The binder, a nanobody, covered parts of two helices and the loop between them on a Paenibacillus protein containing a replicative helicase inhibitor G39P N-terminal domain. This surface mixed small hydrophobic side chains with charged ones, notably lysines.

Target sequence: MEKGQAVSIVKRLAAYYPNWKVDKSIVEIWVDTLVGEDYENALQNMKEYISSNEYPPPIAAIIKPNSRIEGKREIERTRQMLQEQEELRKSIPSELPWVRDGMTREAWAQKKIAEKRGSEWNTSA

Starting nanobody: QLQLVESGGGLVQAGGSMRLSCAASRNIGGFLVGWHRQAPGKQRELVAKIYGGGTFYADSVKGRFTISRDNTKNTVYLQMNSLKVEDTAVYYCAALDFSELADYWGQGTQVTVSS

The two are predicted to dock like this:
Amino acid sequence: MEKGQAVSIVKRLAAYYPNWKVDKSIVEIWVDTLVGEDYENALQNMKEYISSNEYPPPIAAIIKPNSRIEGKREIERTRQMLQEQEELRKSIPSELPWVRDGMTREAWAQKKIAEKRGSEWNTSA
Amino acid sequence: QLQLVESGGGLVQAGGSMRLSCAASRNIGGFLVGWHRQAPGKQRELVAKIYGGGTFYADSVKGRFTISRDNTKNTVYLQMNSLKVEDTAVYYCAALDFSELADYWGQGTQVTVSS
């Protein structure tokens, strides 16, 4: 996450927990650690922690993997994969002659060979 | 940068009251502001702080001291009541800027409580 996002997390915790002993050194450590972490994950951990805890969090509680965020992202990855497969299917099948005819490439090719042989025979006069 | 100037210190009798002021050279509404003190031969300790509508007090001063903020005057106050000899110290105003990861300190004001 960006520094501004890390600072916002620390500021929100400092405001919510007045008894948290916060000084420049602690802010620097938190910000430095948070910059290396995922913002959406940390933000969700913070919201969940605040709702159920009277004491200021250890930083580990904020940076741990959040199962809600991980689940949300897994669902979105699956949706994006399915959408990409659908876009690929739309761009290819409508333009290919064998797909348009509802057959395999090999079957379509054999059909075209047979049509040419039949045309040659039928032109016998 | 930011300048902090403490005022209001001096000599007071035990049981008396005193108000310290911390005037800032610019808006500090988004800063964590605290009063610290250092008695002779002791480490500097946090006395009170104010941030985000919340306040904190050291156990040694709880119920006797009140921190407050006037953002229109860029000033933070420390009202000290029921003063004791052990409150004798140099009192410092400090402001923490979370965004710049910087703190600012005043030069201090002497408070002497006589028995």

With each chain numbered sequentially, the binder's CDR2 lay against target residues Lys11, Ala14, Ala15 and Pro18 to Trp20. CDR3 spanned both target helices, reaching Val10 on the first and Val27 on the second. All structures and outcomes described here were predicted by computer, and none was measured.

## Mutant 1

The binder received tyrosine in place of Thr55, which grazed target Pro18, and glutamate in place of Asp103, which rested against target Lys24. Predicted affinity rose, and both mutations were kept. Both positions retained their partners, while binder Lys49 gained packing against Pro18. The longer acid may have suited Lys24 better, but neither mutation was tested alone.

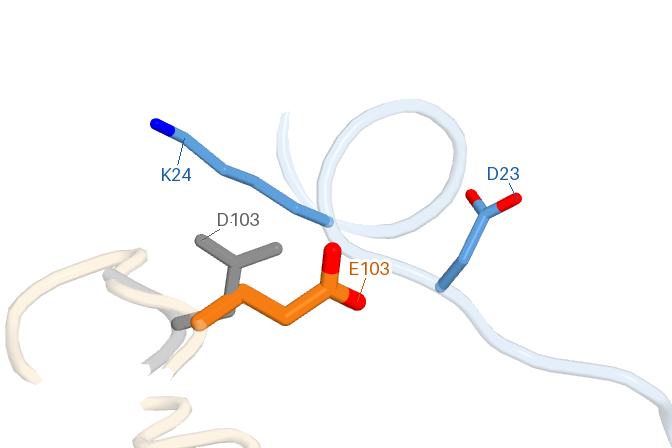
Glutamate (orange) in place of Asp103 (gray), with target Asp23 and Lys24 (blue). Only one of the repeated predictions is pictured each time, with dashes for its possible hydrogen bonds; the discussion ignores those that don't recur across predictions.

## Mutant 2

Tryptophan was tried in place of Tyr51, which contacted target Lys11, Ala14 and Ala15, along with arginine in place of Tyr55, which brushed target Pro18. The modelled interface deteriorated sharply relative to mutant 1, leaving no reliable pose. Crowding by the larger ring was plausible, although arginine could have contributed.

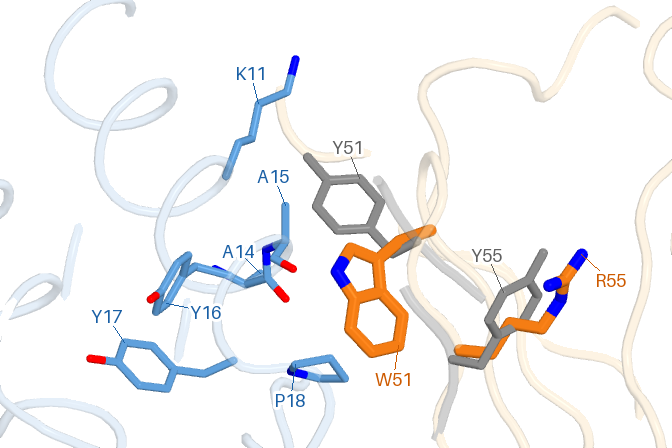
Tryptophan and arginine in place of Tyr51 and Tyr55, overlaid on the earlier pose near target Lys11, Ala15 and Pro18.

## Mutant 3

Isoleucine went in place of Phe56, whose ring lay on target Pro18, Asn19 and Lys21. This was predicted to be strongly deleterious. A branched side chain probably could not reproduce a flat ring's stacking against proline.

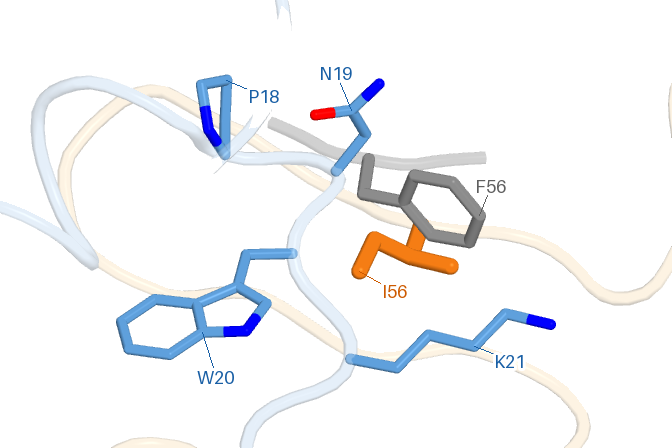
Isoleucine in place of Phe56, beside target Pro18 to Lys21.

## Mutant 4

This mutant had tryptophan in place of Phe98, which sat among target Val10, Lys11, Ala14, Val22 and Val27, and phenylalanine in place of Ser99, which skimmed target Val7. The pair was expected to hurt badly. The added bulk may have overfilled the space between the helices, though either mutation could have been responsible.

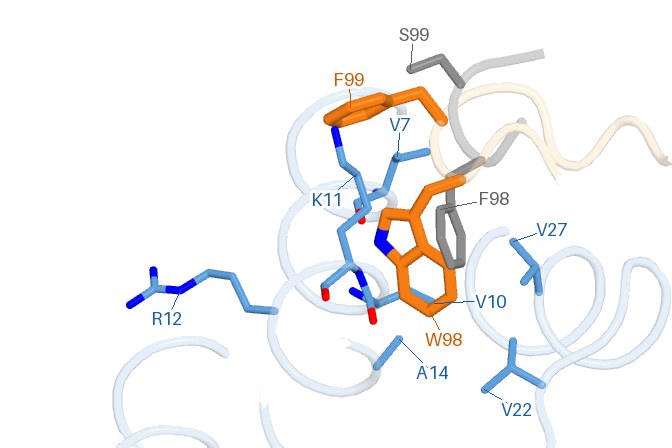
Tryptophan and phenylalanine in place of Phe98 and Ser99, overlaid on the earlier pose near target Val7, Val10 and Val27.

## Mutant 5

Arginine was put in place of Glu103, which touched target Lys24. Predicted affinity fell steeply, and the binder could not be placed with confidence. Repulsion from the lysine was a likely cause, since both acids had been accommodated here.

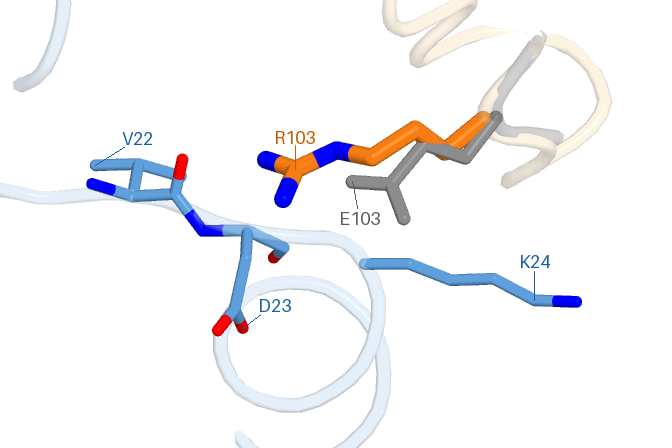
Arginine in place of Glu103, overlaid on the earlier pose near target Lys24.

## Mutant 6

Valine in place of Phe56, which covered target Pro18, Asn19 and Lys21, was combined with threonine in place of Leu101, which met target Val27. Together they were predicted to destabilize the complex greatly. Judging from mutant 3, losing the ring may have sufficed, so threonine's effect remained unknown.

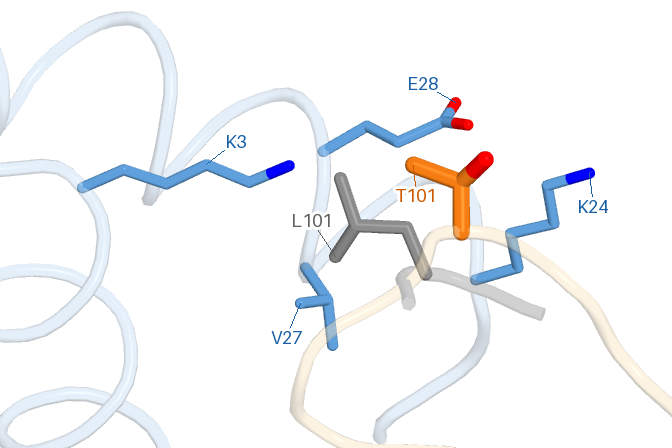
Threonine in place of Leu101, overlaid on the earlier pose near target Val27 and Glu28.

## Mutant 7

Alanine in place of Tyr51 removed the ring lying across target Lys11, Ala14 and Ala15. The mutation was predicted to be highly deleterious. A methyl group was presumably too short to cover this shallow helical face.

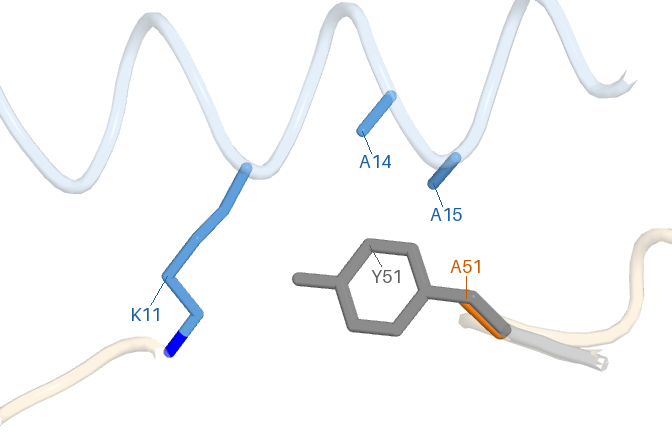
Alanine in place of Tyr51, overlaid on the earlier pose near target Lys11, Ala14 and Ala15.

## Mutant 8

Tyrosine was introduced in place of Gly54, which scarcely reached target Pro18. The modelled interface deteriorated severely. There may have been no room for a ring, or CDR2 may have needed glycine's backbone flexibility.

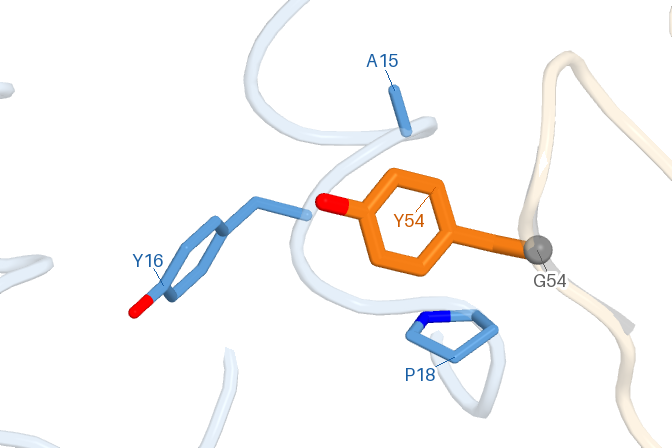
Tyrosine in place of Gly54, with target Ala15, Tyr16 and Pro18.

## Mutant 9

Tyrosine in place of Phe98 added a hydroxyl to the ring contacting target Val10, Lys11, Ala14, Val22 and Val27. Predicted affinity fell far below that of mutant 1, still the best design so far. No dependable pose emerged, but burying a polar group among valines would probably be costly.

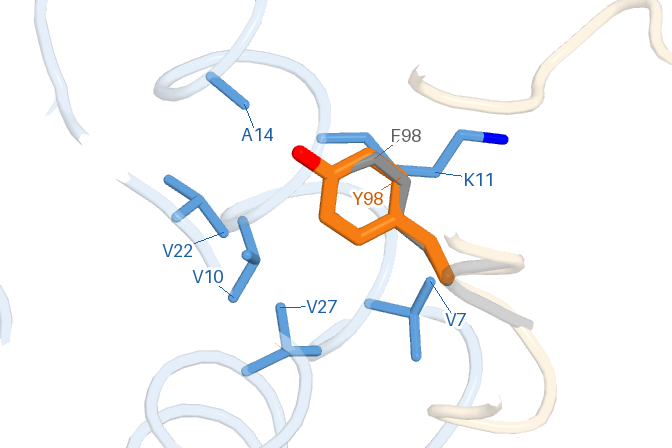
Tyrosine in place of Phe98, overlaid on the earlier pose near target Val10, Val22 and Val27.

## Mutant 10

In CDR1, aspartate went in place of Gly30, which had no consistent target contact. The mutation was predicted to be beneficial and was carried forward. Binder Asp30 formed a salt bridge with target Lys11, apparently adding charge pairing to a lysine that binder Tyr51 and Phe98 already leaned against.

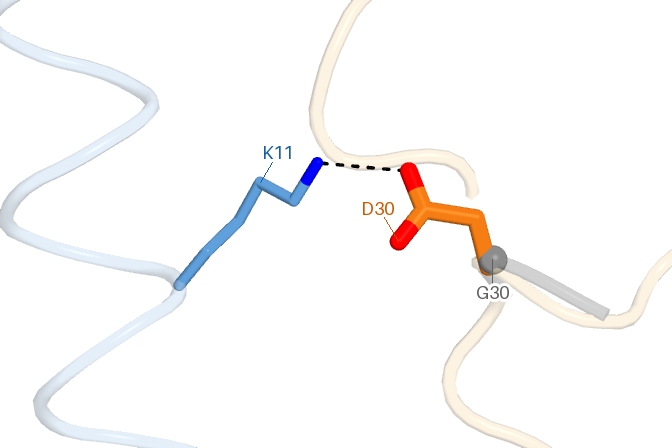
Aspartate in place of Gly30, with target Lys11.

## Mutant 11

Isoleucine was tried in place of Leu96, which lay against target Asp23 and Lys24. It was expected to hurt relative to mutant 10 and was not kept. The new side chain touched target Val22 and Asp23 but lost Lys24, suggesting that branching nearer the backbone shifted the packing unfavorably.

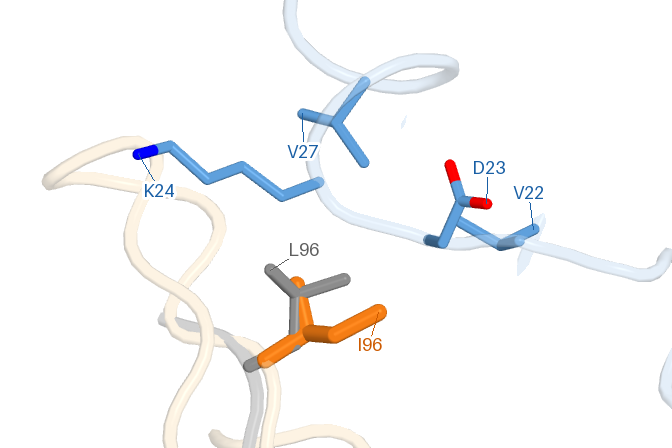
Isoleucine in place of Leu96, with target Val22, Asp23 and Lys24.

## Mutant 12

The binder received serine in place of Phe98, then in contact with target Val10, Lys11, Ala14 and Val27. This was predicted to destabilize the complex severely. A small polar residue probably left the hydrophobic patch unfilled.

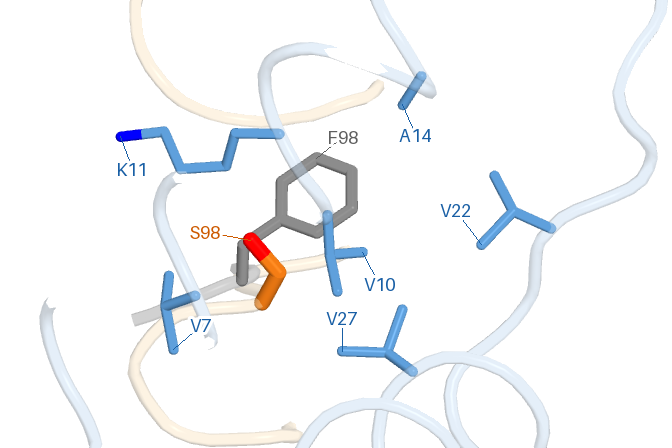
Serine in place of Phe98, overlaid on the earlier pose near target Val10, Ala14 and Val27.

## Mutant 13

Phenylalanine in place of Gly54, at the edge of target Pro18, accompanied valine in place of Phe98, which met target Val10, Lys11, Ala14 and Val27. Predicted affinity fell sharply. Added bulk at the first position, lost packing at the second, or both could have accounted for this.

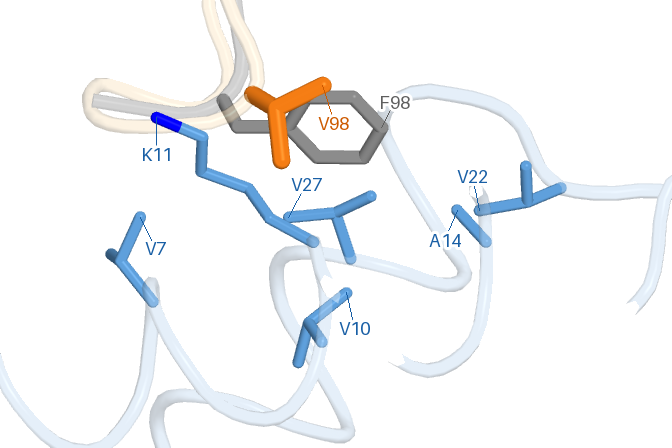
Valine in place of Phe98, overlaid on the earlier pose near target Val10, Ala14 and Val27.

## Mutant 14

Tryptophan in place of Tyr51, the ring on target Lys11, Ala14 and Ala15, was now tested alone. It was predicted to be strongly deleterious, without the arginine of mutant 2. Aromatic character seemed insufficient, with ring size or the hydroxyl also mattering.

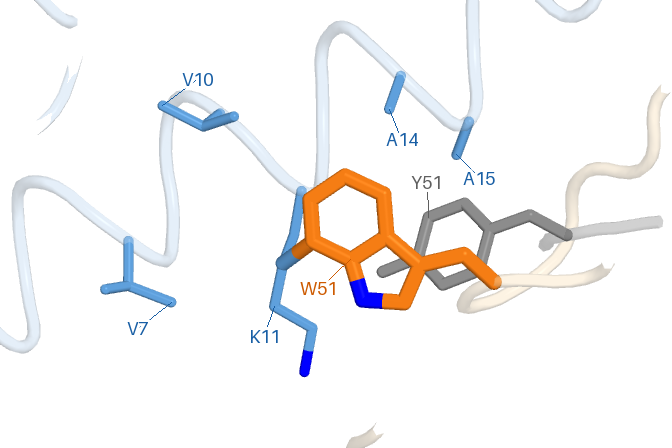
Tryptophan in place of Tyr51, with target Lys11, Ala14 and Ala15.

## Mutant 15

Alanine in place of Tyr51 was revisited with binder Asp30 present, again removing the ring from target Lys11, Ala14 and Ala15. The modelled interface deteriorated greatly. The salt bridge apparently could not compensate for the lost packing.

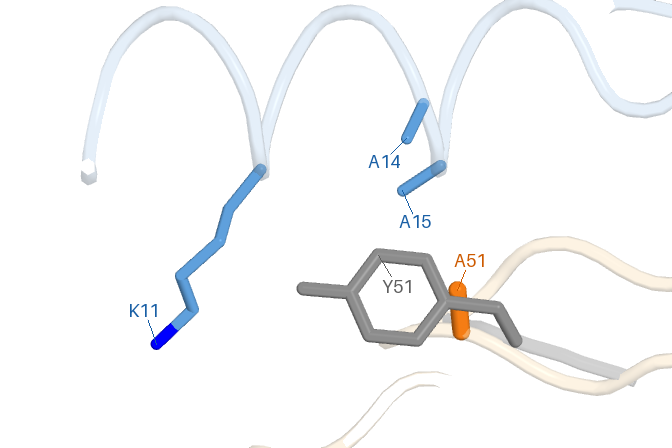
Alanine in place of Tyr51, with target Lys11, Ala14 and Ala15.

## Mutant 16

Isoleucine was put in place of Leu101, which touched target Val27 and Glu28 in the best design so far, mutant 10. The mutation was predicted to stabilize the complex and was kept. Ile101 held both contacts and also reached target Val31, so its shape probably fitted the second helix better.

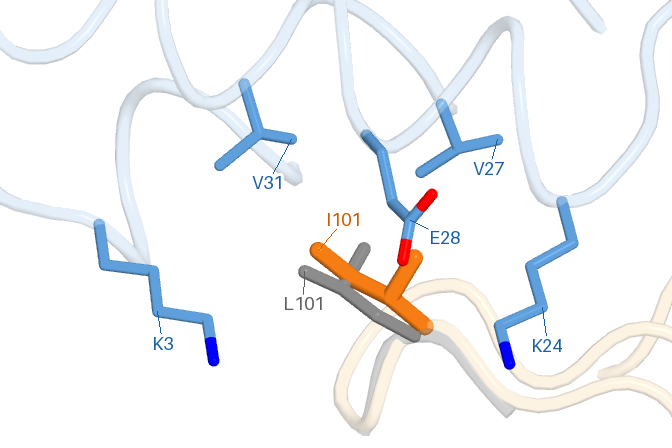
Isoleucine in place of Leu101, with target Val27, Glu28 and Val31.

## What the predictions favored

Mutant 16 was the best design overall, with a confidently modelled interface and predicted binding far better than at the start. It carried Asp30, Tyr55, Ile101 and Glu103.

Final nanobody: QLQLVESGGGLVQAGGSMRLSCAASRNIGDFLVGWHRQAPGKQRELVAKIYGGGYFYADSVKGRFTISRDNTKNTVYLQMNSLKVEDTAVYYCAALDFSEIAEYWGQGTQVTVSS

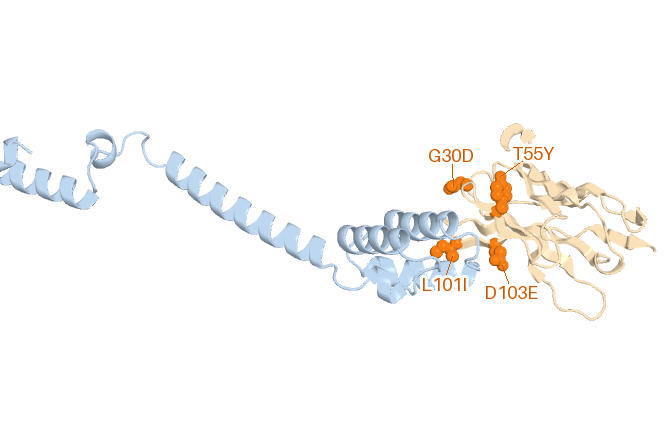
The final complex, with the target pale blue, the binder pale orange and side chains differing from the start as orange spheres.

The predictions favored three aromatic anchors on the binder: Tyr51 across target Lys11, Ala14 and Ala15, Phe56 on target Pro18 and Asn19, and Phe98 among the valines between the helices. Binder Lys49, never varied, hydrogen-bonded to the target backbone at Pro18 and Trp20.

Around these anchors, the predictions preferred acids at binder positions 30 and 103, facing target Lys11 and Lys24. The favored aliphatic shape depended on location, with leucine at binder position 96 and isoleucine at 101. The changes to avoid in the binder were resizing or removing the anchor rings, adding polarity at 98, placing a large ring at Gly54 and putting a positive charge at 103.